Side-chain choices in a minibinder against the mannitol-specific phosphotransferase enzyme IIA component

The target is the bacterial mannitol-specific phosphotransferase enzyme IIA component: MNEIFNENNIVLNVSLRDKPDAIEKAGRILYEQGYVDEQYISCMHQREEVISTYIGNNVAIPHGIDGSEKYIKKSGISFVQCPDGVMYGDEPAYIIMGVAGKDGTHLDILMKLAEVICEEENIEKLRNAKTKQEVLDVIGDLEL

The starting design is a 75-residue minibinder: SRAENMRWAEKLFRLNFKAFYGYLLEGAMTLKEIVNKIRNYLKKVIDDKKLVEEAVEKETKEAIVKYGLSEEMLN

The predicted pose of the binder on its target:
Amino acid sequence: MNEIFNENNIVLNVSLRDKPDAIEKAGRILYEQGYVDEQYISCMHQREEVISTYIGNNVAIPHGIDGSEKYIKKSGISFVQCPDGVMYGDEPAYIIMGVAGKDGTHLDILMKLAEVICEEENIEKLRNAKTKQEVLDVIGDLEL
Amino acid sequence: SRAENMRWAEKLFRLNFKAFYGYLLEGAMTLKEIVNKIRNYLKKVIDDKKLVEEAVEKETKEAIVKYGLSEEMLN
Repeated sequence: MNEIFNENNIVLNVSLRDKPDAIEKAGRILYEQGYVDEQYISCMHQREEVISTYIGNNVAIPHGIDGSEKYIKKSGISFVQCPDGVMYGDEPAYIIMGVAGKDGTHLDILMKLAEVICEEENIEKLRNAKTKQEVLDVIGDLEL
Repeated sequence: SRAENMRWAEKLFRLNFKAFYGYLLEGAMTLKEIVNKIRNYLKKVIDDKKLVEEAVEKETKEAIVKYGLSEEMLN
């Protein structure tokens, strides 16, 4: 089982009230699955206020503010599917991926995710996925 | 085709730059560091290194304009 991203990190078909709810959900998975201390979730909320972590193609990638690495136990990605969307300003996010990069691996993780999410057909597959395996097939094996 | 690879390189640059722009605003990375990180990554995933340099040069100039930066920040 891949330590960074596996079926335990995936939640499908959720409804999210708003952007703070989306960030909280993505961060809570990282905490519950042992990737981060709870304080990292607060850091994720702080980071969103610097400039939104919505990157386009209906995807957000919430992660912690600079200096929050001390709250990361191991590198991991959470995946939250919100098919009806949650608003990030004027754009809906259907996919929210929380990111924790231990030992400065945040950038590497983000770059690998960018390869997947830059293709609109991949986003459509992720939004319509009915099983966790379908998500794993699209994201692929995330090795650093 | 080369045209398709160029469009892919440009799209990948823009997405990564947007993702890393927060680190610039936080003072965690310089513009030069961000551009170099993306360049090195593109060279790993695209065999045509000349194409990568063309895409990076073009997209860096466009990002400078889009985000209200200056070319001096590349130093």

Every structure and binding outcome here comes from computation rather than experiment.

Is phenylalanine in place of the binder's Tyr23 tolerated without loss of affinity? Yes, and predicted affinity even improves. In the first helix, tyrosine rests against the target's Leu107, while phenylalanine also reaches His63, His106 and Leu110. Shedding the hydroxyl probably lets the ring settle into this partly nonpolar patch. This mutant becomes the parent, the design on which further mutations are built and judged.

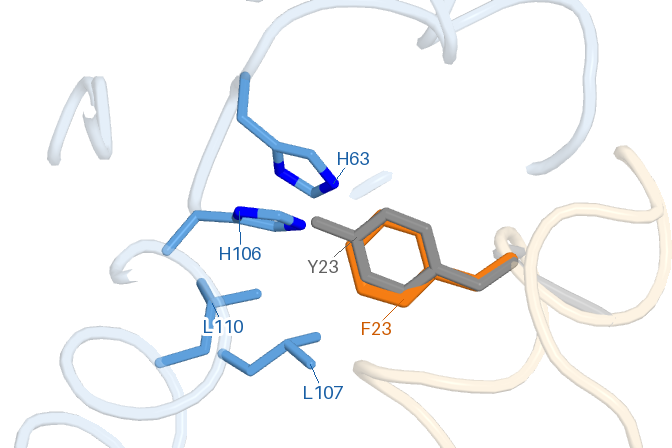
Phenylalanine (orange) replaces binder Tyr23 (gray) beside target His63, His106, Leu107 and Leu110 (blue). Dashes in these pictures mark polar contacts in a single prediction; the text counts only contacts that most of the models share.

Could isoleucine in place of Trp8 give the binder a tighter hold on the target? No, the modelled hold is looser. This first-helix tryptophan touches the target's Glu115 and hydrogen-bonds to Glu119. Isoleucine, shorter and unable to donate that bond, makes no lasting contact.

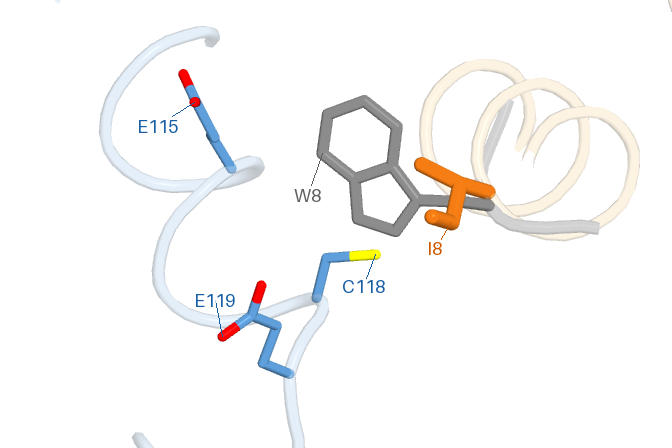
Isoleucine replaces binder Trp8, with target Glu115, Cys118 and Glu119 shown.

Does leucine in place of Tyr41 make this a better binder? No, it is predicted to be far worse. From the second helix, tyrosine lies against the target's Met111 and Glu115 and hydrogen-bonds to the latter. Leucine keeps only Met111, suggesting that nonpolar contact alone is not enough here.

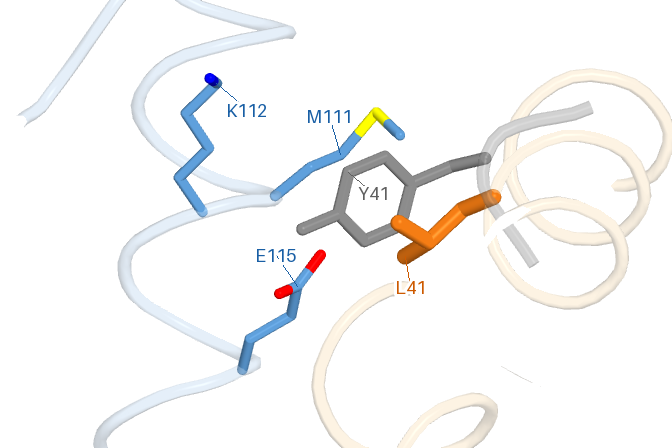
Leucine replaces binder Tyr41 near target Met111, Lys112 and Glu115.

Are arginine in place of the binder's Ala19 and phenylalanine in place of Tyr41 tolerated without loss of affinity? No, predicted affinity falls sharply. The mutant cannot be placed reliably on the target. In the parent, first-helix Ala19 grazes the target's Arg47, Ile55 and Ile61, where a long, positive side chain may fit poorly, and phenylalanine lacks the hydroxyl that bonds to target Glu115. Either mutation could be responsible.

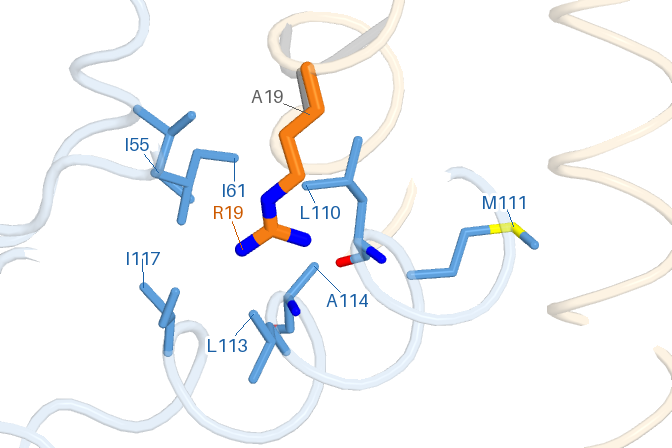
Arginine in place of binder Ala19 is laid onto the parent's pose near target Ile55, Ile61, Leu110 and Ala114.

Could arginine in place of Leu12 give the binder a tighter hold? No, the computed hold is much looser. This first-helix leucine covers the target's Ala114 and Glu115. Arginine forms salt bridges with target Glu115 and Glu119 but leaves Ala114, and binder Trp8 loses its hydrogen bond. The new charge pairs apparently do not repay those losses.

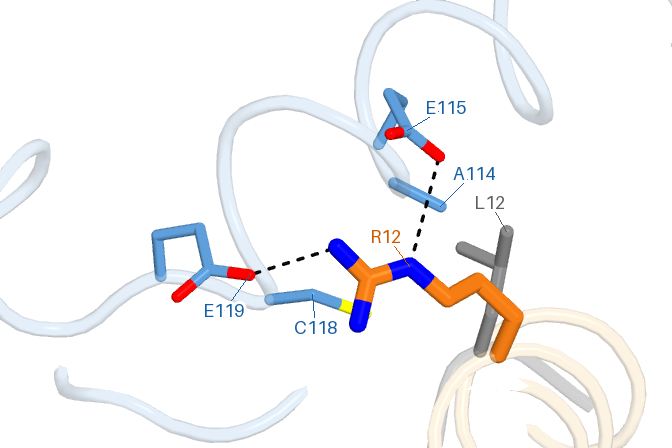
Arginine replaces binder Leu12 near target Ala114, Glu115, Cys118 and Glu119.

Do tyrosine in place of Leu25 and phenylalanine in place of Tyr41 make this a better binder? No, a much worse one is predicted. Leu25, in the first helix, normally meets the target's Val50 and Ile51, but this mutant has no dependable bound arrangement to inspect. Both mutants carrying Phe41 fare badly, which casts suspicion on the missing hydroxyl, although neither isolates it.

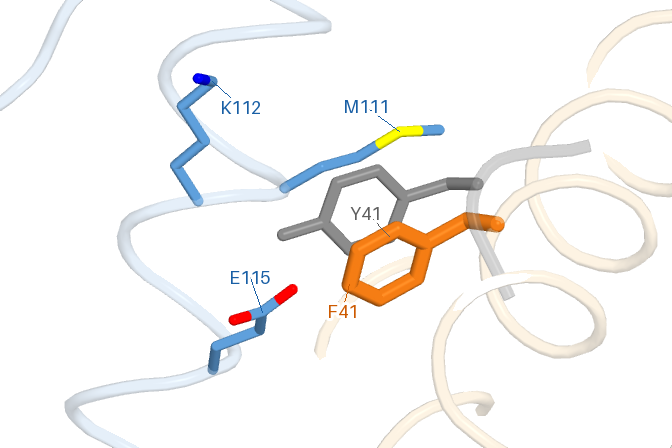
Phenylalanine replaces binder Tyr41, with target Met111, Lys112 and Glu115 shown.

Is asparagine in place of the binder's Ala28 tolerated without loss of affinity? No, much of the predicted affinity is lost. This loop alanine touches the target's Asp66, and asparagine keeps that contact while adding a hydrogen bond. Elsewhere, binder Trp8 slips off target Glu115 and binder Lys18 gains a bond to the target backbone. These shifts do not explain so large a drop.

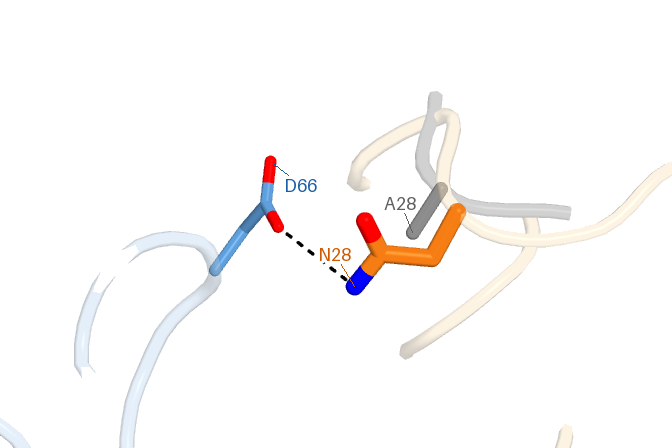
Asparagine replaces binder Ala28 beside target Asp66.

Could alanine in place of Lys37 and lysine in place of Val45 give the binder a tighter hold? Yes, the modelled hold is tighter. Both lie in the second helix. Alanine gives up a salt bridge to the target's Asp108 and most contact with Leu107 and Met111, while Lys45 forms a salt bridge with target Glu115, which valine hardly reaches. The new pairing may outweigh the old, but neither mutation is tested alone. Both pass into the new parent.

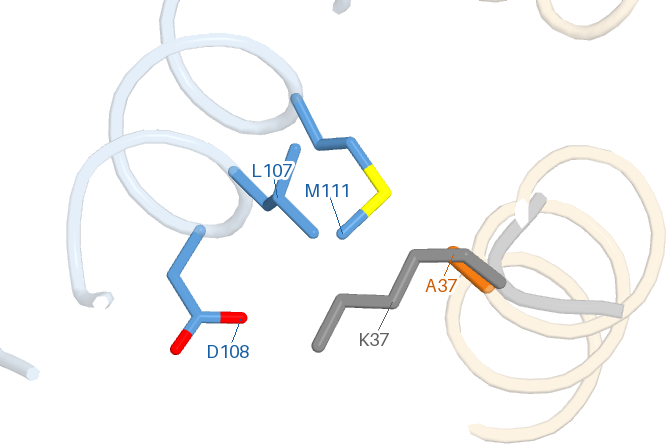
Alanine replaces binder Lys37 near target Leu107, Asp108 and Met111.

Does glutamine in place of Glu26 make this a better binder? No, predicted binding is about the same, and the parent keeps glutamate. At this first-helix position, glutamine loses the salt bridge to the target's Arg47 and contact with Ile65, but still touches Val50 and hydrogen-bonds to the Asp66 backbone. The charge therefore seems dispensable.

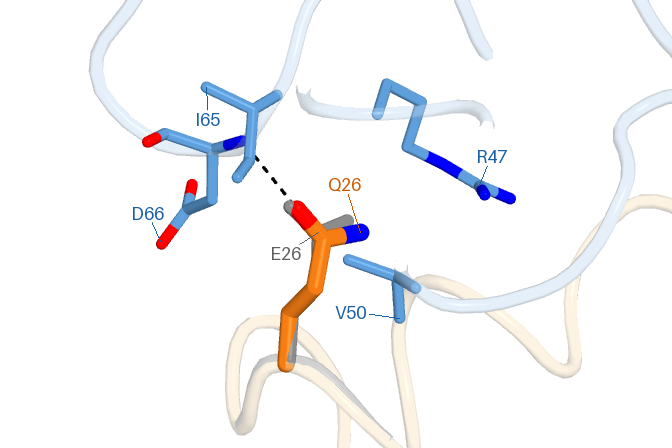
Glutamine replaces binder Glu26 near target Arg47, Val50, Ile65 and Asp66.

Is isoleucine in place of the binder's Asn16 tolerated without loss of affinity? Yes, and computed affinity even rises. Both side chains reach from the first helix to the target's Met111. A hydrocarbon probably suits that methionine better than an amide, which pays a price for leaving water. Ile16 joins the parent.

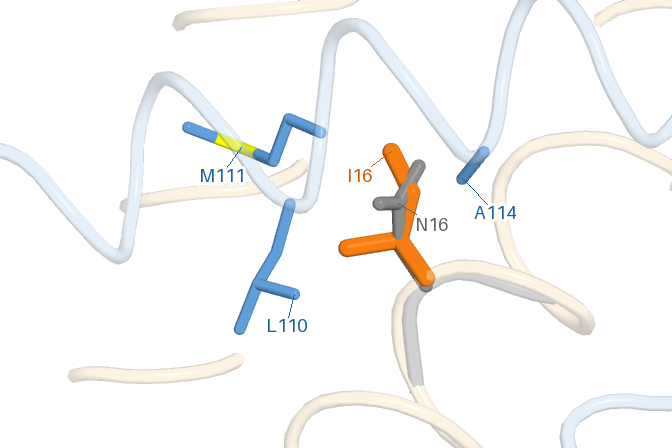
Isoleucine replaces binder Asn16 near target Leu110, Met111 and Ala114.

Could leucine in place of Ala28 give the binder a tighter hold? No, the expected hold stays similar, so alanine remains. Leucine likewise touches the target's Asp66, while binder Glu26 loses some contact with that residue. Since leucine fits, size alone is unlikely to explain the asparagine result.

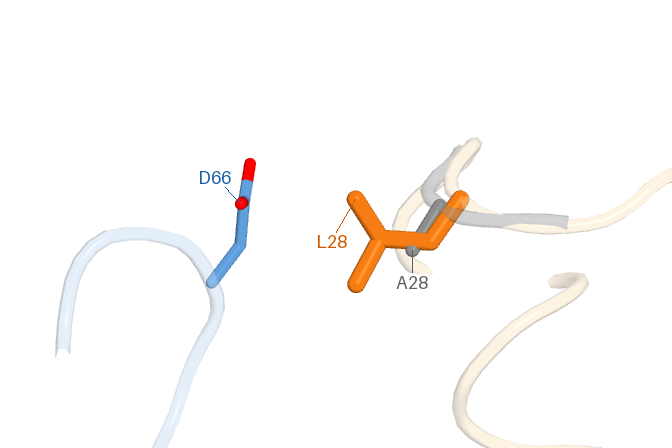
Leucine replaces binder Ala28 beside target Asp66.

Do phenylalanine in place of Leu25 and tyrosine in place of Lys45 make this a better binder? No, a worse one is predicted. Phenylalanine retains leucine's contacts with the target's Val50 and Ile51. Tyrosine touches target Glu115 but cannot form lysine's salt bridge, and binder Trp8 loses its hydrogen bond. These polar losses are a plausible cause, though phenylalanine may contribute.

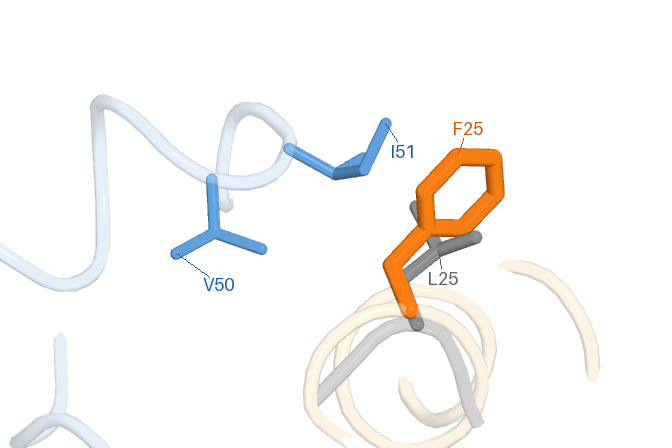
Phenylalanine replaces binder Leu25 beside target Val50 and Ile51.

Are serine in place of the binder's Gly22 and phenylalanine in place of Leu25 tolerated without loss of affinity? No, the predicted loss is large. First-helix Gly22 only skims the target's Arg47, Val50 and Ile51. Serine hydrogen-bonds to Arg47, which loses its salt bridge with binder Glu26, and Phe25 misses target Ile51. That bridge appears expendable, so crowding by the larger pair may matter more.

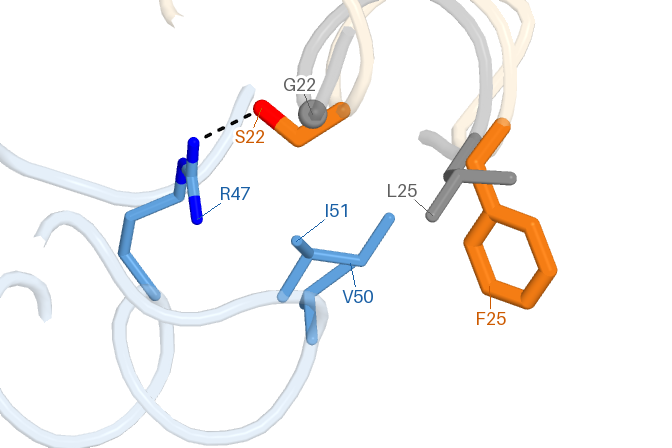
Serine and phenylalanine replace binder Gly22 and Leu25 near target Arg47, Val50 and Ile51.

Could glutamate in place of Gly22 and leucine in place of Phe23 give the binder a tighter hold? No, the modelled hold is far looser. Glutamate gains a salt bridge to the target's Arg47, but leucine loses target His63 and Leu110 and only brushes His106 and Leu107. Binder Leu15 also leaves target Ala114 and Ile117. Lost packing seems to dominate, though the mutations cannot be judged separately.

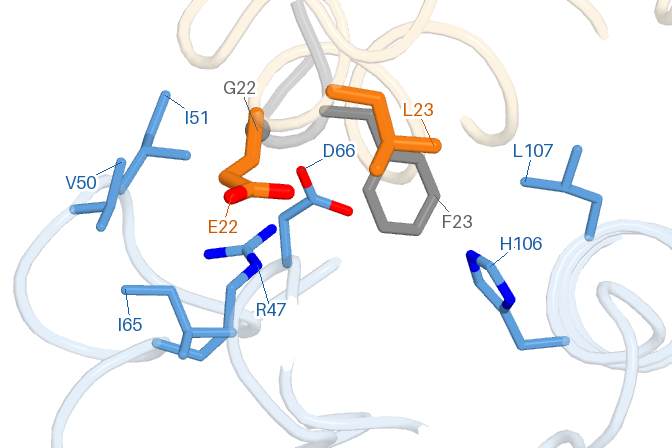
Glutamate and leucine replace binder Gly22 and Phe23, with target Arg47, Val50, His106 and Leu107 among the residues shown.

Does arginine in place of Lys45 make this a better binder? No, it is predicted to be little different, and lysine stays. Each lies against the target's Glu115 and forms a salt bridge with it, so either positive side chain appears to serve.

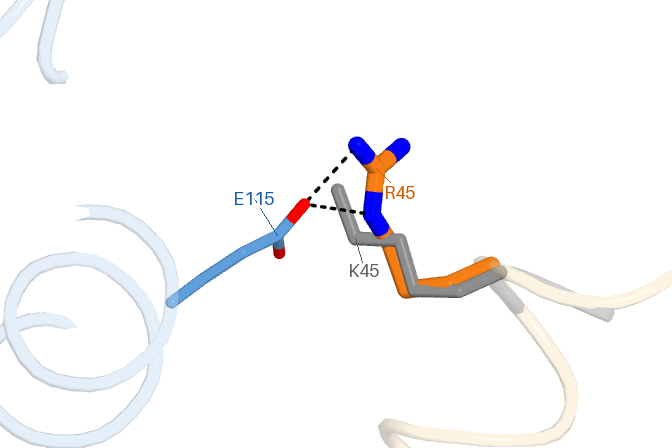
Arginine replaces binder Lys45 beside target Glu115.

Are tyrosine in place of the binder's Leu12 and glutamate in place of Tyr21 tolerated without loss of affinity? No, computed affinity drops steeply. Tyr12 keeps leucine's contacts and adds a hydrogen bond to the backbone of the target's Met111. Glu21, also in the first helix, still touches target Ile51 but sets a charge against it. Meanwhile, binder Leu15, Ala19 and Phe23 lose target Ala114, Ile55 and Leu110, respectively, suggesting that the pair unsettles the helix's fit.

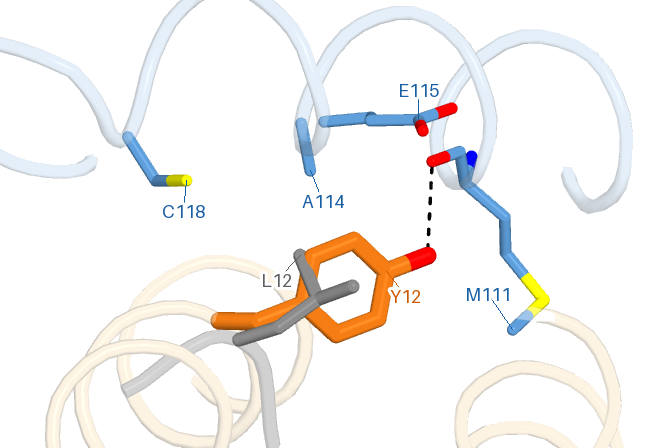
Tyrosine replaces binder Leu12 near target Met111, Ala114, Glu115 and Cys118.

The best design overall carries Ile16, Phe23, Ala37 and Lys45, and is predicted to bind far better than the start: SRAENMRWAEKLFRLIFKAFYGFLLEGAMTLKEIVNAIRNYLKKKIDDKKLVEEAVEKETKEAIVKYGLSEEMLN

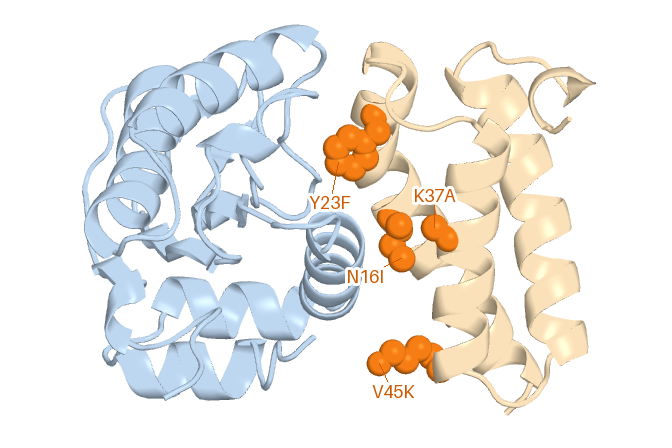
The final complex shows the target in pale blue and the binder in pale orange, with side chains that differ from the start as orange spheres.

Against this target, the predictions favor a first helix with a largely nonpolar face. Binder Leu12 and Leu15 cover the area around target Ala114, binder Ile16 and Phe20 meet target Met111, and binder Phe23 sits among target His63, His106, Leu107 and Leu110. Binder Tyr21 and Leu25 extend this face over target Ile51.

They also favor particular partners for the target's Glu115 and Glu119: hydrogen-bonding aromatics at binder positions 8 and 41, and a positive side chain at 45, alongside the salt bridge from binder Lys11. Binder position 26 accepts glutamate or glutamine, and 28 accepts alanine or leucine. Lys37 can go, at least when Lys45 arrives with it.

In the binder, the predictions disfavor replacing Trp8 or Tyr41 with aliphatic residues, and placing arginine at 12 or asparagine at 28. Enlarging positions 19, 22 or 25 also looks risky, though that evidence comes only from paired mutations. An added hydrogen bond or salt bridge is not expected to help when it costs the surrounding fit.